# Mutating a minibinder against RNA 2',3'-cyclic phosphodiesterase

The target is RNA 2',3'-cyclic phosphodiesterase from an unclassified Pseudonocardia.

Target sequence: MRLFVALLPSVATIRALDAAVAPVRVTRPELRWVAPERWHVTLAFLGEVPDDRRDDLAGQLGTAARGGAPLRLVVDGAGRFGDRILWAGVGGDGERLHGLAAVLAAGVARARIPLEHKEFRPHLTLAAARPPASVRDAVEELDPLLRNGPEETFTWMGLVWSRLGKGPGGTPRYETVATWRLGDAD

Starting binder sequence: RDRPYGFDFSNGRGLRQAMRYLDDTLVEFVDMFARDIRRESRSPREYADNAYDFASEFVRDYLRDYR

Every structure and binding effect described here is computed, not measured.

## Trial 1: Asp24→Met

With Asp24→Met in helix 2, the binder is predicted to bind about as tightly as the starting design, which remains the reference, the best design so far. Methionine keeps the backbone hydrogen bond to target Arg2 and the contact with target Phe45, but no longer rests on target Phe4. A backbone bond needs no particular side chain, which may explain the tolerance.

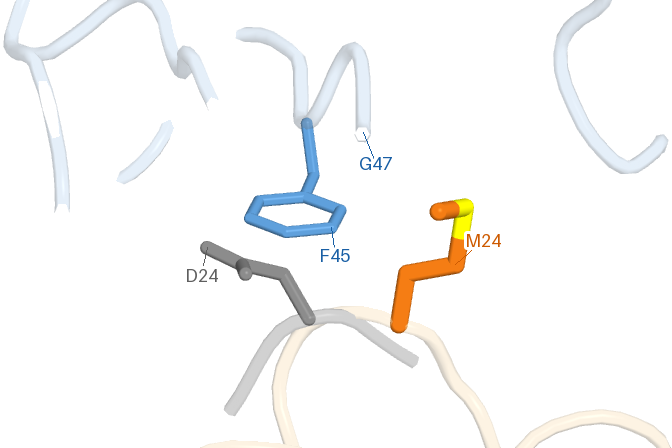
Asp24→Met near target Phe45 and Gly47, with the old binder overlaid on the new pose, the old side chain gray, the new one orange and target residues blue. Throughout, dashed lines are the polar contacts of just the one model drawn; the discussion ignores those that don't recur across predictions.

## Trial 2: Glu28→Asp, Asp31→Glu, Asp61→Ser

Glu28→Asp and Asp31→Glu in helix 2, with Asp61→Ser in helix 3, make the design more likely to bind, by the model. It becomes the reference.

Both new acids form salt bridges with target Arg2, and Asp28 retains a hydrogen bond to target Tyr174. Ser61 gives up a salt bridge with target Arg84 but removes a negative charge beside target Asp83. Better charge matching is a plausible cause, though no single mutation can be credited.

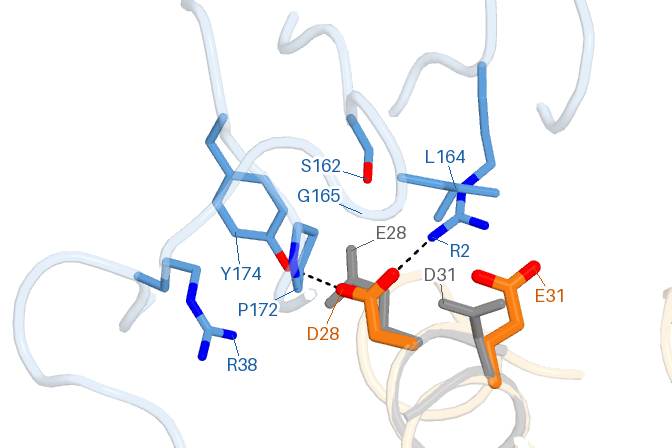
Glu28→Asp and Asp31→Glu among target Arg2, Ser162, Leu164 and Tyr174.

## Trial 3: Val27→Asp, Glu31→Asp, Tyr66→Leu

Weaker binding is predicted for Val27→Asp, Glu31→Asp and Tyr66→Leu, so the reference stands. Position 27 trades target Phe45 for Arg2, while the shorter Asp31 loses its salt bridge to that arginine. In helix 3, Tyr66 lies against target Phe81, Lys118, Glu119 and Arg121, with hydrogen bonds to the latter two; leucine only grazes Arg121. The pose also shifts, further blurring each mutation's share.

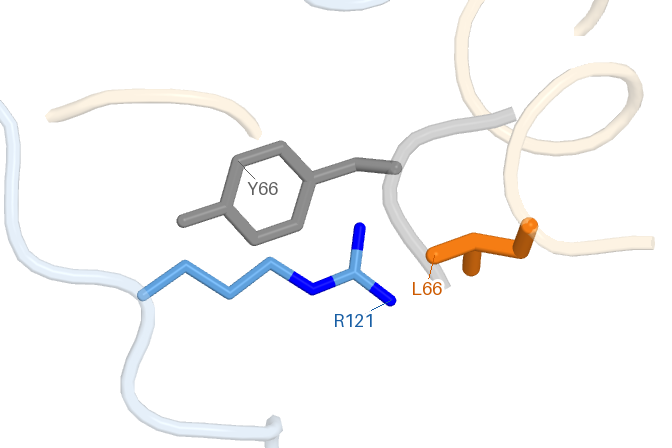
Tyr66→Leu beside target Arg121, with the old binder overlaid on the new pose.

## Trial 4: Asp23→Glu, Tyr66→Ser

Pairing Asp23→Glu, in the loop before helix 2, with Tyr66→Ser leaves the design less likely to bind, by the model. Neither is kept. Position 23 swaps a hydrogen bond to target His123 for contact with target Thr42, and binder Asp24 loses its hydrogen bonds to target His40 and Thr42. Serine, like leuclike side chains, lacks the broad ring of Tyr66, and it hardly reaches target Arg121. Either loss could contribute.

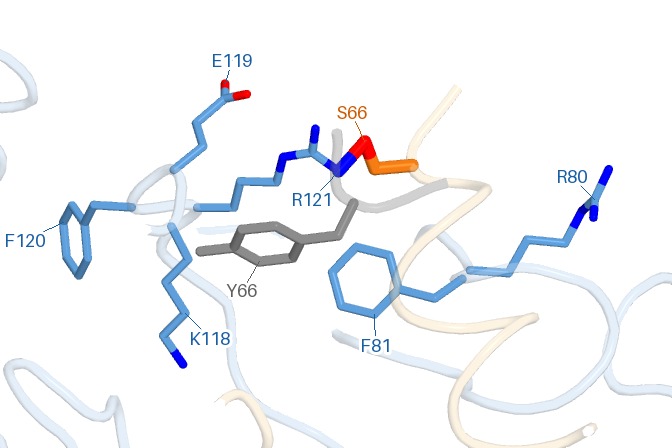
Tyr66→Ser with target Phe81, Lys118, Glu119 and Arg121.

## Trial 5: Val27→Asp

On its own, Val27→Asp weakens predicted binding and is dropped. Aspartate gains a salt bridge with target Arg2 but forfeits valine's contact with target Phe45, and binder Glu31 leaves target Leu164. Nonpolar packing seems worth more here than another acid for an arginine that already has partners.

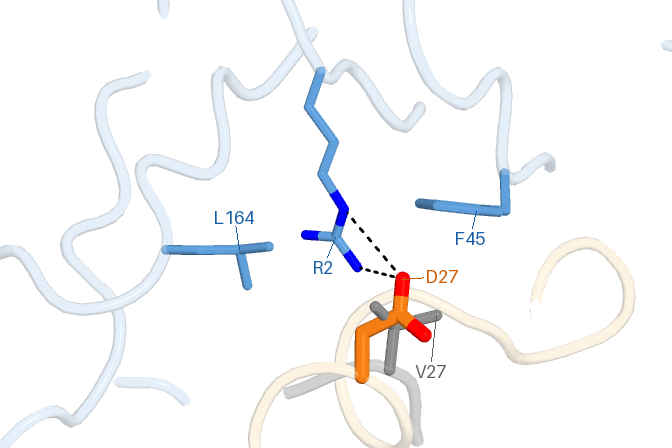
Val27→Asp near target Arg2, Phe45 and Leu164.

## Trial 6: Ile37→Thr

The helix 2 mutation Ile37→Thr makes the design far less likely to bind, by the model, and isoleucine stays. It leans on target Arg130, whereas the smaller, more polar threonine finds no lasting partner. Binder Glu57 also stops packing against target Arg84. Lost cover for the nonpolar stem of Arg130 may matter, but the contacts hardly explain so large an effect.

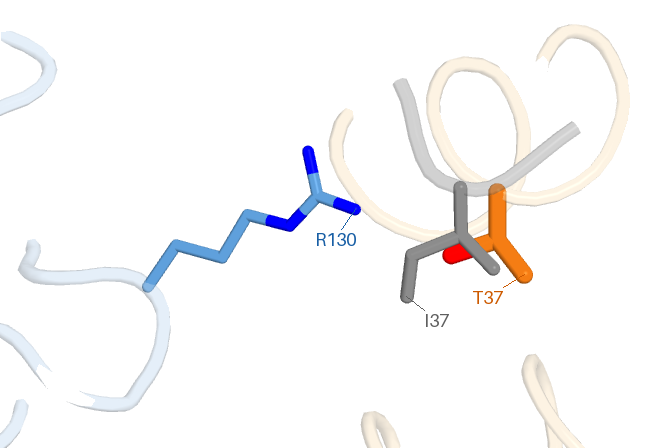
Ile37→Thr beside target Arg130.

## Trial 7: Glu40→Val

The binder carrying Glu40→Val, further along helix 2, is predicted to bind more weakly and is set aside. Glutamate forms a salt bridge with target Arg130, while the short, uncharged valine makes no stable contact. Losing that polar partnership is the likely cost.

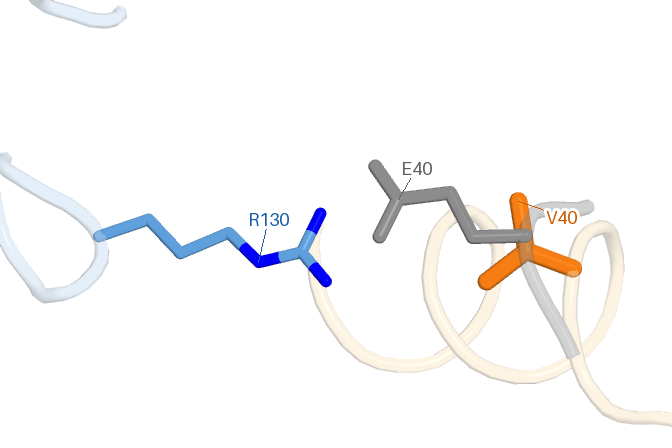
Glu40→Val beside target Arg130.

## Trial 8: Leu26→Ala

Tighter binding is predicted for Leu26→Ala in helix 2, and the mutation joins the reference. Leucine presses against target Ile85, which alanine only brushes. Elsewhere, binder Ser61 gains a hydrogen bond to the backbone of target Asp83, while binder Tyr66 loses some contacts. Less bulk may let the helices settle differently, though the contacts give no clear reason.

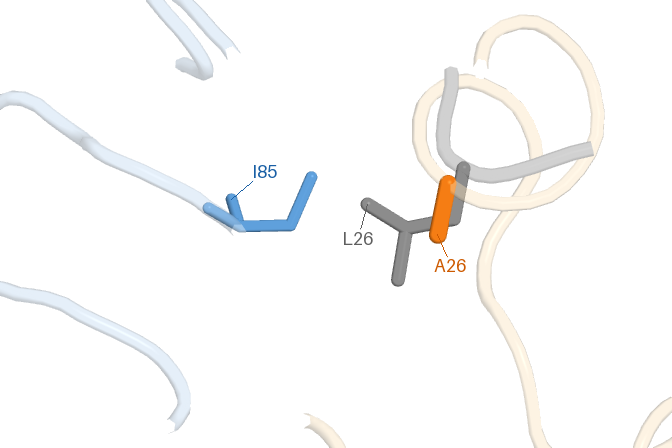
Leu26→Ala next to target Ile85.

## Trial 9: Ile37→Phe, Glu40→Asn, Ser61→Asp

Together, Ile37→Phe, Glu40→Asn and Ser61→Asp give much weaker predicted binding, and all are discarded. Neither Phe37 nor Asn40 holds on to target Arg130, and binder Asp36 switches to it from target Arg32. Asp61 bridges to target Arg84 but again puts like charges together at target Asp83. The disturbance around Arg130 is a reasonable suspect, given trials 6 and 7.

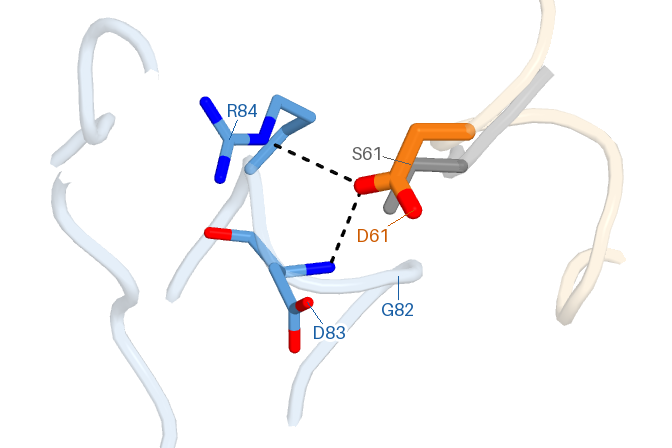
Ser61→Asp with target Gly82, Asp83 and Arg84.

## Trial 10: Leu22→Arg, Phe29→Met, Glu40→Asp

By the model, a design with Leu22→Arg, Phe29→Met and Glu40→Asp is far less likely to bind, so the reference is unchanged. In the reference, the backbone of loop residue Leu22 hydrogen-bonds to target Lys118, Phe29 in helix 2 nestles among target Arg32, Val34, Ile85, Ala127 and Ala128, and Glu40 pairs with target Arg130. The mutant cannot be placed reliably, leaving no new contacts to interpret.

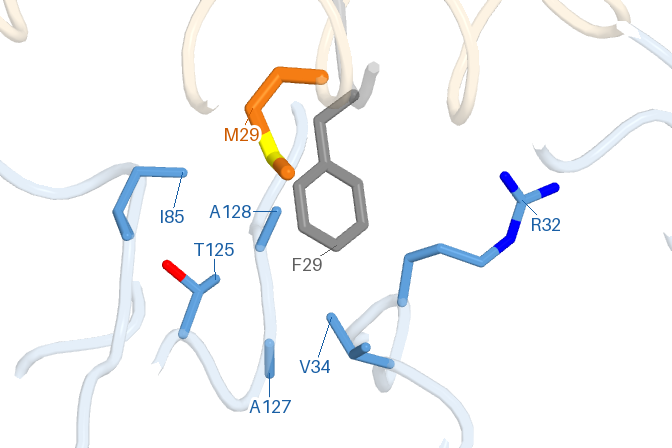
Phe29→Met with target Arg32, Val34, Ile85, Ala127 and Ala128.

## Trial 11: Arg35→Gln, Glu40→Gln, Glu57→Lys

Arg35→Gln, Glu40→Gln and Glu57→Lys leave predicted binding essentially unchanged and are not adopted. Position 35 loses its hydrogen bond to the backbone of target Gly170, and position 57, in helix 3, loses its salt bridge with target Arg84. Gln40 still reaches target Arg130, now through a hydrogen bond. This suggests that length and polarity matter more than charge at position 40.

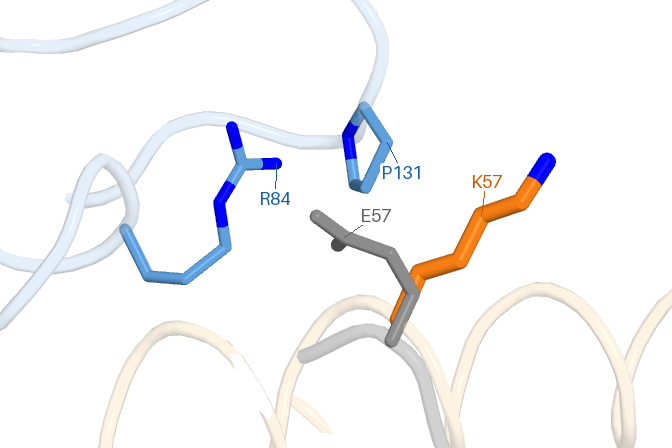
Glu57→Lys near target Arg84 and Pro131.

## Trial 12: Met19→Glu, Asp36→Glu

With Met19→Glu in helix 1 and Asp36→Glu in helix 2, the design is predicted to bind more tightly and becomes the reference. Asp36 bridges only to target Arg32, but the longer glutamate reaches both Arg32 and Arg130. Met19 has no stable contact, and Glu19 merely skims the target around Arg2 and Lys118. Binder Asp28 also gains a hydrogen bond to target Ser162, while binder Tyr21 loses contacts. The added salt bridge is an appealing explanation, although neither mutation is tested alone.

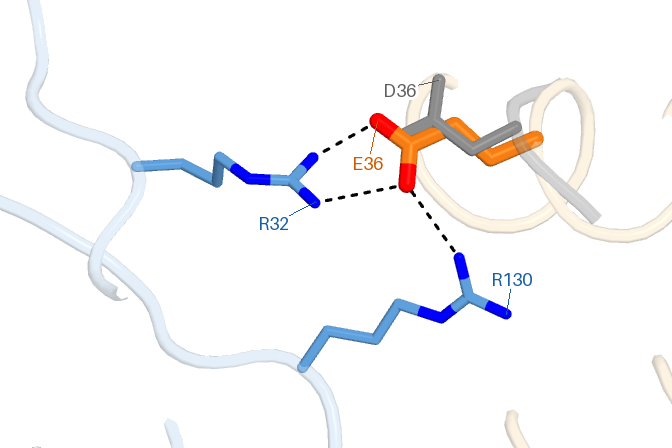
Asp36→Glu with target Arg32 and Arg130.

## Trial 13: Asp24→Lys, Glu57→Tyr

Predicted binding falls sharply with Asp24→Lys and Glu57→Tyr, and neither is carried forward. Lysine replaces aspartate's hydrogen bonds to target His40 and Thr42 with one to target Tyr174. Tyr57 touches target Arg84 and Pro131 but cannot form a salt bridge. Since Met24 and Lys57 are tolerated in earlier designs, losing either acid seems an incomplete explanation; a positive charge near target Arg2 may add a penalty.

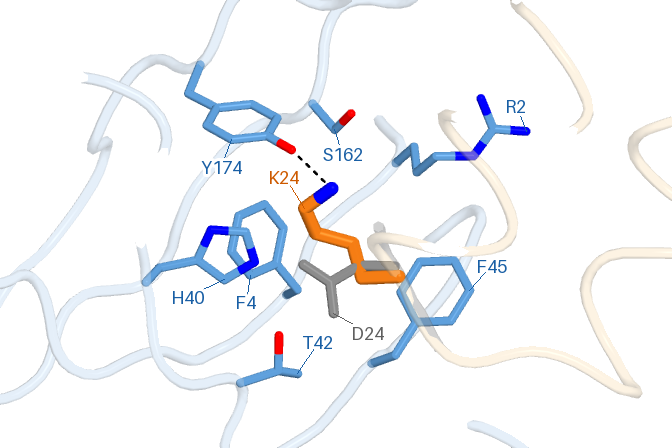
Asp24→Lys among target Arg2, Phe4, His40, Thr42, Phe45 and Tyr174.

## Trial 14: Asp28→Arg, Phe29→Leu

Asp28→Arg with Phe29→Leu makes binding much less likely, by the model, and the reference holds. Arg28 still hydrogen-bonds to target Ser162 but loses the salt bridge with target Arg2 and the bond to target Tyr174. Of the target residues around Phe29, leucine keeps only Ala128. Charge reversal and poorer packing probably both contribute.

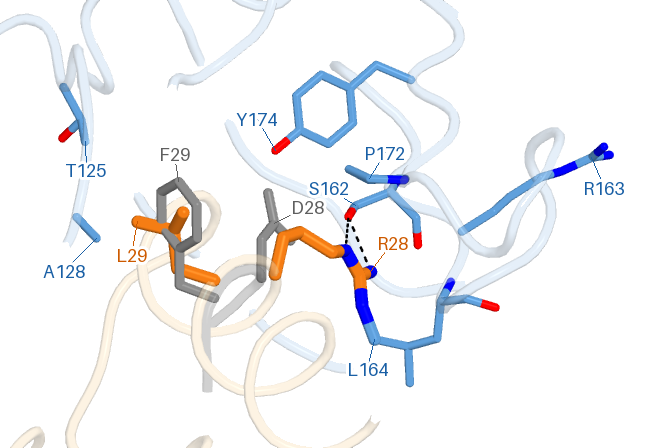
Asp28→Arg and Phe29→Leu with target Ala128, Ser162, Pro172 and Tyr174.

## Trial 15: Arg20→Tyr, Phe29→Leu, Glu31→Asp

The design combining Arg20→Tyr, Phe29→Leu and Glu31→Asp is predicted to bind more weakly and is not kept. In helix 1, Tyr20 meets target Glu116 as arginine does. Leu29 holds target Val34 and Ala128 but misses Arg32 and Ala127, and Asp31 draws back from target Leu164. Leu29 appears here with a milder loss than in trial 14, hinting that Arg28 carries its own cost.

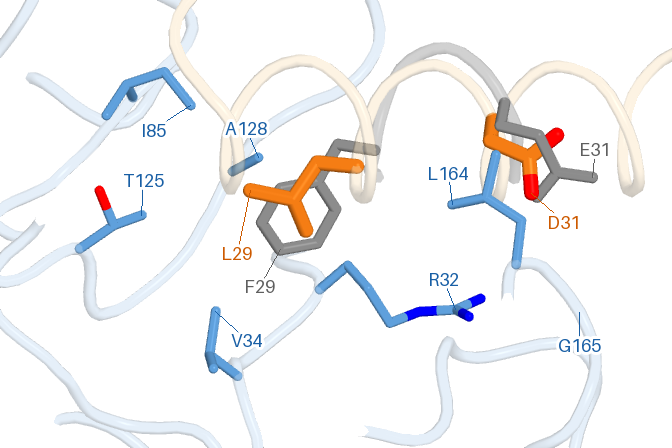
Phe29→Leu and Glu31→Asp near target Arg32, Val34, Ala128 and Leu164.

## Trial 16: Phe29→Met, Ile37→Phe, Arg64→Trp

Far weaker binding is predicted for Phe29→Met, Ile37→Phe and Arg64→Trp, so the reference stays. Met29 loses target Val34 and Ala127, though Phe37 does lie against target Arg130. In helix 3, Trp64 has no lasting contact, shedding both a salt bridge with target Asp83 and a like-charge approach to target Arg80. Nearby, binder Ser61 and Asp65 lose hydrogen bonds. The cost may be spread over both helices.

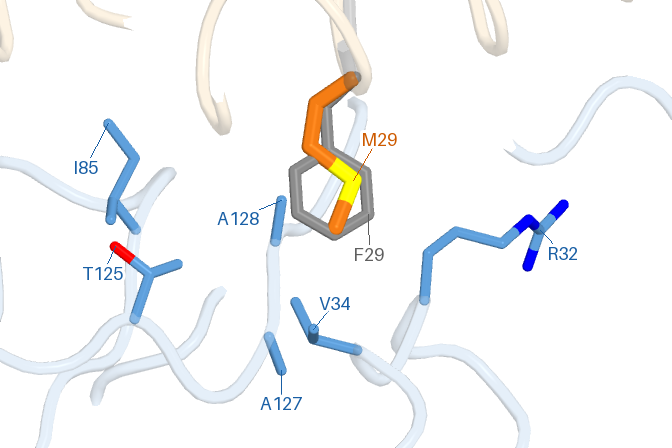
Phe29→Met among target Arg32, Val34, Ala127 and Ala128.

## The resulting design

The best design overall comes from trial 12 and is predicted to bind far more tightly than the start. It carries Met19→Glu, Leu26→Ala, Glu28→Asp, Asp31→Glu, Asp36→Glu and Asp61→Ser.

Final binder sequence: RDRPYGFDFSNGRGLRQAERYLDDTAVDFVEMFAREIRRESRSPREYADNAYDFASEFVRSYLRDYR

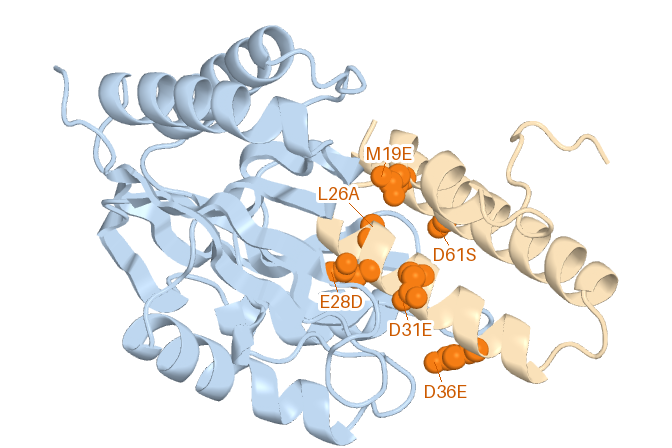
The whole final complex, with the target pale blue, the binder pale orange and side chains that differ from the start as orange spheres.

## What this target wants from a binder

The predictions favor acids on helix 2 that reach the target's arginines: Asp28 for Arg2, Glu36 for Arg32 and Arg130, and Glu40, or perhaps glutamine, for Arg130. Among these they favor nonpolar side chains, with Val27 against target Phe45, the Phe29 ring over target Val34 and Ala127, and Ile37 near target Arg130. Small alanine suits position 26, and the better designs have glutamate at 31. On helix 3, they keep Tyr66 against target Phe81 and Arg121, and a neutral Ser61 beside target Asp83.

Single mutations argue against aspartate at 27, threonine at 37 and valine at 40. Combined mutations, with less certainty, argue against positive charges at 24 and 28, shorter side chains at 31 and 40, phenylalanine at 37, and removing the aromatic rings at 29 and 66.